How can an antibody grip a surface that mixes strand backbone, greasy side chains and charges of both signs? That is the problem posed by this site on a DUF6894 domain-containing protein from an unclassified Mesorhizobium.

Target: MALYYFDVDDNGTFYPDDEGTECDTFDQVKEEATRALVEIIKDSLPYGDRHKLVIKVREDGGAIVLRASII

Starting antibody Fv: VH: QVQLVQSGAEVKKPGASVKVSCKASGYTFTSYNIGWFRQAPGQGLEWIGDINPRSGRRNYNEIFKGKATMTADTSTNTAYMELSSLRSEDTAVYYCSRASGDTMFDYWGQGTLVTVSS VL: DIQMTQRPDSLSASVGDRVTMSCKSSQSNNPFVKFEFDLTWYQQKPGQPPKLLIYWYDERASGVPDRFSGSGSGTDFTFTISSLQPEDIATYYCQNYEYPYRTFGQGTKVEIK

Structures and outcomes alike are computed, so every binding effect is a prediction. HC and LC mark the antibody's heavy and light chains, and numbering is sequential along each chain. Each variant is built on and compared with the baseline, the best design so far.

## Variant 1

Problem: LC Glu36, in CDR-L1, holds target strand residue Arg67 by a backbone hydrogen bond and a salt bridge. What does E36W do?

Solution: It is predicted to weaken binding greatly, and no reliable pose emerges. Tryptophan cannot supply the charge and may fit the strand pairing poorly.

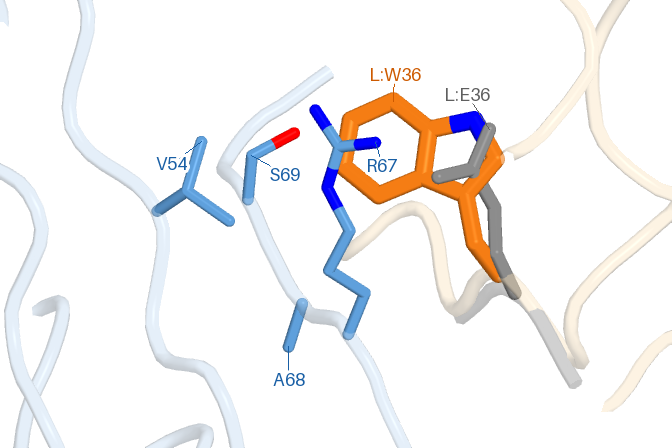
LC E36W beside target Arg67, Ala68 and Ser69, with the old side chain gray, the new one orange and the target blue. Each close-up shows one of several predicted models, with close polar atoms joined by dashes; the text follows the consensus of the predictions, so the two can differ.

## Variant 2

Problem: LC Glu98, in CDR-L3, packs against target Phe26 and pairs with Lys30, near the like-charged Asp27. What if LC E98D joins LC E36Y, at the Arg67 contact?

Solution: Predicted binding is sharply reduced, and the pose is uncertain. Tyrosine removes a charge and aspartate shortens another's reach; either could matter.

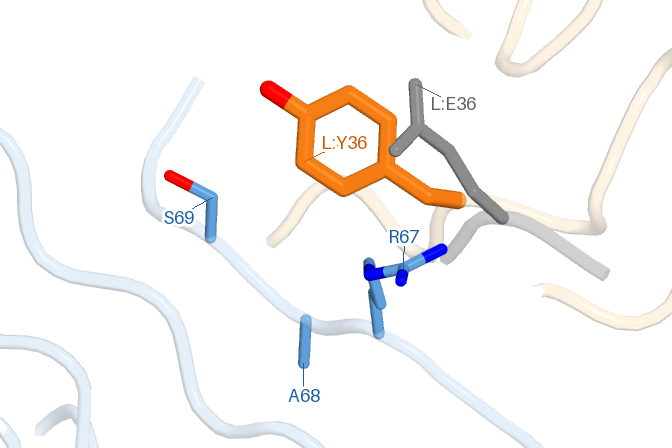
LC E36Y with target Arg67, Ala68 and Ser69.

## Variant 3

Problem: LC Glu98 lies between target Asp27 and Lys30. How does reversing its charge with E98K fare?

Solution: This is a poorer predicted binder, with no dependable pose. Repulsion from Lys30 may outweigh any attraction to Asp27.

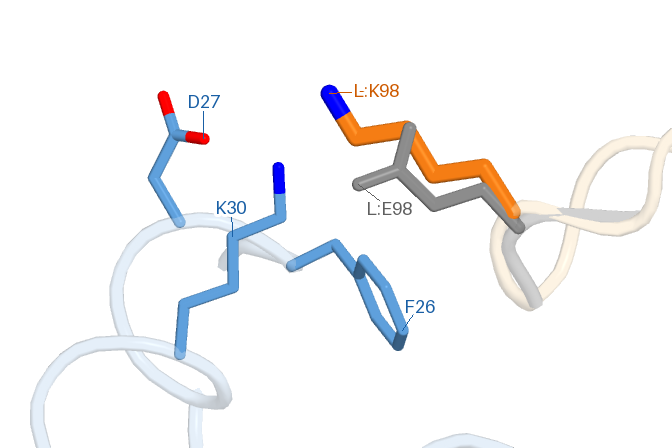
LC E98K with target Phe26, Asp27 and Lys30.

## Variant 4

Problem: LC Phe35 and Phe37 both lean on target Lys30 and Leu66, and reach Ala68 and Phe26 respectively. What follows from F35Y with F37A?

Solution: The pair is inferior by the score, and its placement is unresolved. An added hydroxyl or a missing ring could disturb the nonpolar packing between helix and strand.

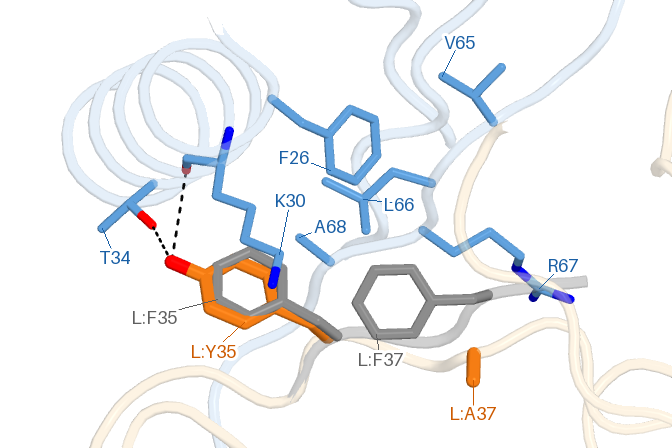
LC F35Y and F37A with target Phe26, Lys30, Leu66 and Ala68.

## Variant 5

Problem: HC Asp102, in CDR-H3, grazes target Ala63, while LC Glu36 engages Arg67. What about HC D102H with LC E36M?

Solution: Predicted binding falls steeply, without a trustworthy pose. Methionine is flexible but uncharged, and losing Glu36 is a plausible cause, though histidine's share is unknown.

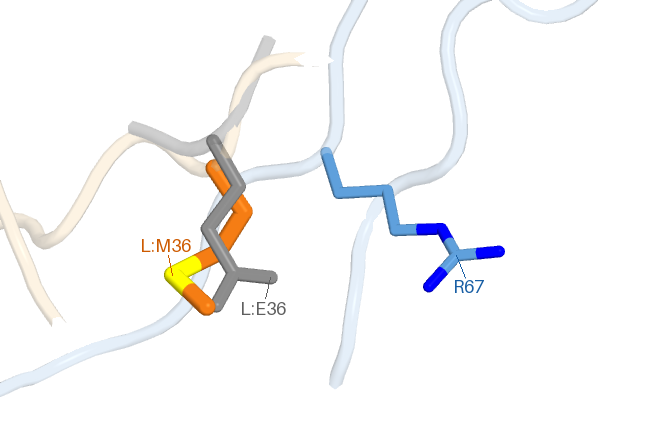
LC E36M with target Arg67.

## Variant 6

Problem: HC Gly101, in CDR-H3, only brushes target loop residue Ala63. What does G101E bring?

Solution: It is predicted to strengthen binding and becomes the baseline. Glu101 lightly touches target Ala63 and Ile64, and HC Thr103 now rests on Ala63. These modest contacts do not clearly explain the gain.

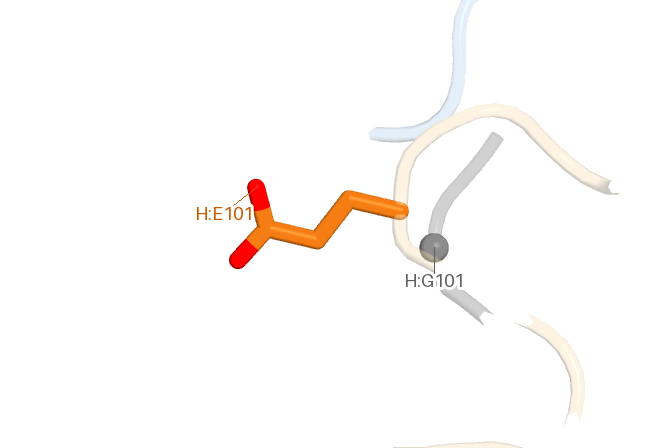
HC G101E, with no target residue close enough to draw.

## Variant 7

Problem: LC Phe35 contacts target Lys30, Leu66 and Ala68. In this baseline, LC Glu36 keeps its backbone bond to Arg67 without a salt bridge. How do F35L and E36Q fare?

Solution: They give a much poorer predicted binder with no settled pose. Leucine offers less packing surface, and glutamine preserves shape without charge; their effects cannot be separated.

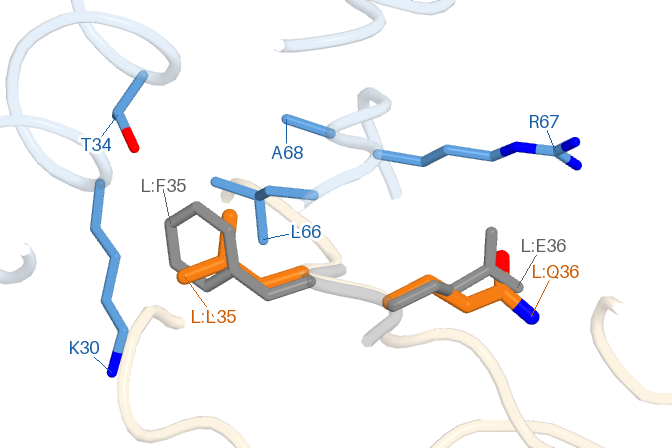
LC F35L and E36Q with target Lys30, Leu66, Arg67 and Ala68.

## Variant 8

Problem: Target Arg67 meets the backbone of LC Glu36 and the charge of LC Glu59, in CDR-L2. What happens with LC E36P and E59D?

Solution: The variant is far inferior by the score, and the pose is doubtful. Proline lacks the backbone NH used in strand pairing, while aspartate may fall short of the arginine.

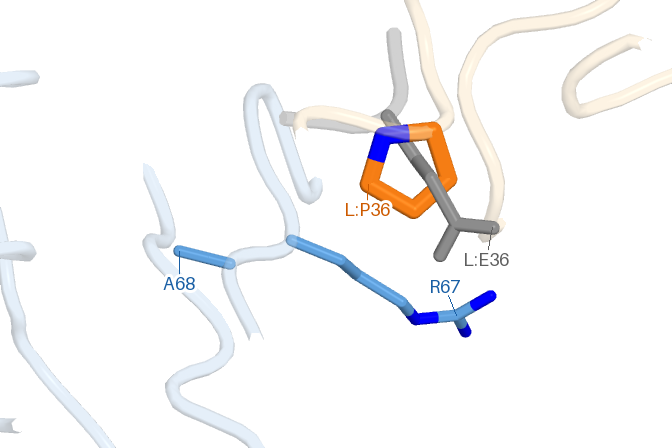
LC E36P with target Arg67 and Ala68.

## Variant 9

Problem: LC Phe35 sits between the target's helix and strand, and LC Glu36 bonds to Arg67. What is the effect of F35W with E36Q?

Solution: Predicted binding is greatly reduced, and the pose shifts. Trp35 just skims target Thr34 and Ala68, and Gln36 has no lasting contact. LC Phe37 leaves target Phe26 and Lys30 for Ile71, while HC Asp102 pairs with target Lys56. The swaps apparently displace CDR-L1 together.

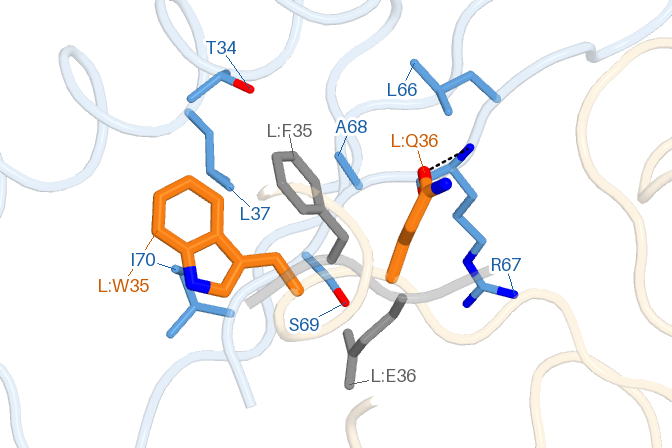
LC F35W and E36Q near target Thr34, Arg67 and Ala68, with the old binder laid onto the new pose.

## Variant 10

Problem: HC Glu101 brushes target Ala63 and Ile64. LC Tyr99, in CDR-L3, packs against target Tyr4, Phe26, Glu59 and Val65. What do HC E101I and LC Y99F change?

Solution: Predicted binding is essentially unchanged, so the baseline stays. Phe99 keeps the same partners, Ile101 grazes only Ala63, and HC Thr103 loses its contact. Neither the hydroxyl nor the charge seems essential, unless their effects cancel.

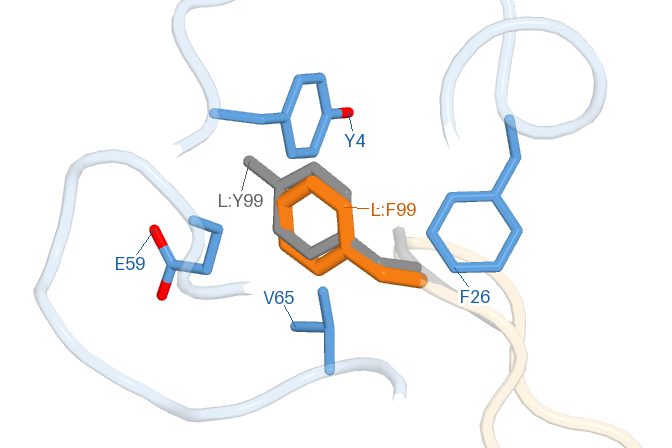
LC Y99F with target Tyr4, Phe26, Glu59 and Val65.

## Variant 11

Problem: LC Glu36 bonds to target Arg67 through its backbone. What happens when E36G removes the side chain?

Solution: The swap is predicted to weaken binding severely, leaving no clear pose. Glycine can still form backbone bonds, so glutamate probably contributes charge attraction, conformational restraint or both.

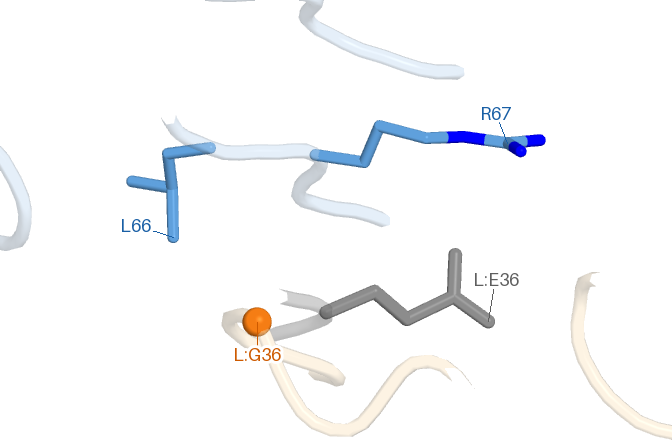
LC E36G with target Leu66 and Arg67.

## Variant 12

Problem: LC Lys34 makes a backbone bond to target Ser69 and lies against Ile71. How does K34E fare with LC Y99N, which replaces the ring beside target Phe26?

Solution: The result is a poorer predicted binder. Glu34 retains both contacts. Asn99 touches Phe26 and hydrogen-bonds to target Glu59, but gives up Tyr4 and Val65. The charge reversal or the altered packing could be responsible.

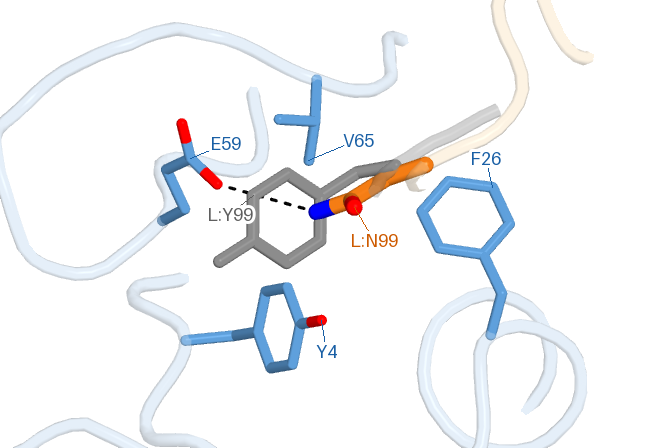
LC Y99N with target Tyr4, Phe26, Glu59 and Val65.

## Variant 13

Problem: LC Lys34 meets target Ser69 and Ile71, and LC Phe37 covers target Phe26, Lys30 and Leu66. What about K34E with F37S?

Solution: Predicted binding is much reduced, with no convincing pose. Small, polar serine probably leaves that patch uncovered, although Glu34 may contribute.

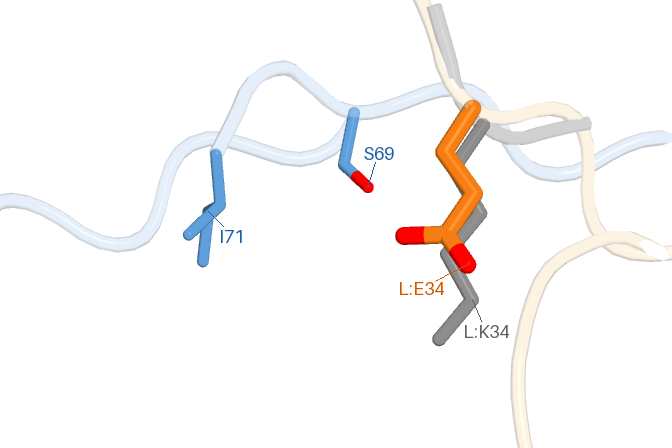
LC K34E with target Ser69 and Ile71.

## Variant 14

Problem: HC Asn52, in CDR-H2, has no consistent target contact, and LC Tyr97, in CDR-L3, skims target Val65. What do HC N52Y and LC Y97F do?

Solution: The pair is superior by the score and becomes the baseline. Tyr52 packs against target Gly61, while Phe97 still only brushes Val65. A flat ring plausibly suits the exposed backbone of a glycine, but neither swap is tested alone.

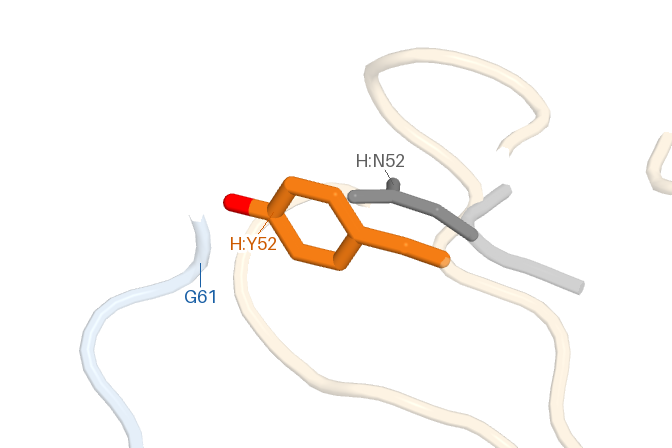
HC N52Y with target Gly61.

## Variant 15

Problem: HC Glu101 now has a backbone bond to target Ile64, and LC Tyr99 retains its packing around target Phe26. What follows from HC E101Y with LC Y99G?

Solution: Predicted binding is improved, and both swaps are kept. Tyr101 preserves the backbone bond and packs against target Arg58 and Ile64, while Gly99 merely grazes Phe26. HC Tyr32 gains target Gly62, and HC Asn33 bonds to Gly61. Salt bridges from HC Arg57 to target Glu59 and LC Glu98 to target Lys30 disappear, as does the HC Thr103 contact. Closer heavy-chain packing may outweigh these losses, though the credit cannot be divided.

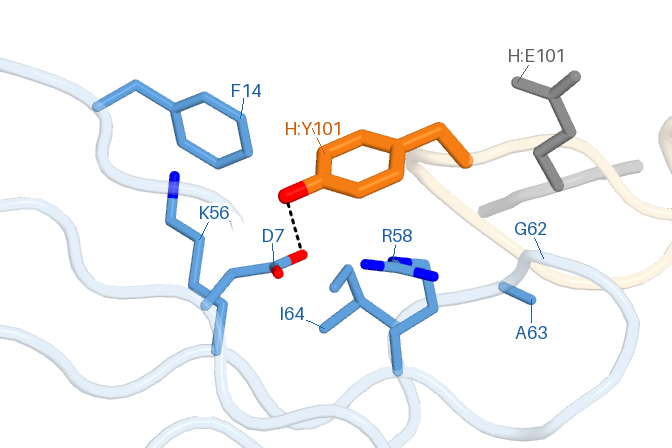
HC E101Y with target Arg58, Gly62, Ala63 and Ile64.

## What this target wants

Variant 15 is the best design and a far better predicted binder than the start, with a confidently modeled interface. It carries HC N52Y and G101Y, and LC Y97F and Y99G.

Final design: VH: QVQLVQSGAEVKKPGASVKVSCKASGYTFTSYNIGWFRQAPGQGLEWIGDIYPRSGRRNYNEIFKGKATMTADTSTNTAYMELSSLRSEDTAVYYCSRASYDTMFDYWGQGTLVTVSS VL: DIQMTQRPDSLSASVGDRVTMSCKSSQSNNPFVKFEFDLTWYQQKPGQPPKLLIYWYDERASGVPDRFSGSGSGTDFTFTISSLQPEDIATYYCQNFEGPYRTFGQGTKVEIK

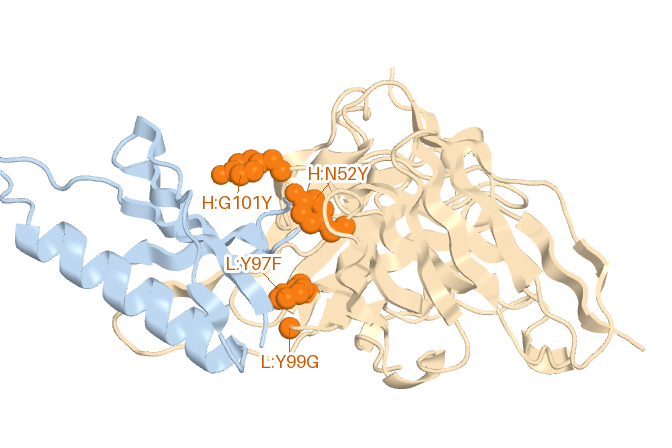
The final complex, with the target pale blue, the binder pale orange and side chains differing from the start as orange spheres.

The predictions favor an intact CDR-L1, with the backbones of LC Phe32, Lys34 and Glu36 paired to target Ile71, Ser69 and Arg67. They favor phenylalanines at LC 35 and 37 between helix and strand, although these are only replaced alongside other swaps. Target Arg67 is met by glutamates at LC 36 and 59, which both form salt bridges in the final model, and by the ring of LC Trp56.

Around the target's Asp60–Ile64 loop, the favored combination has tyrosines at HC 52 and 101, accompanied by LC Phe97 and Gly99; a ring at LC 99 is dispensable in that setting. The predictions argue against lysine at LC 98, against small residues at LC 37 in the pairs tried, and most strongly against replacing LC Glu36.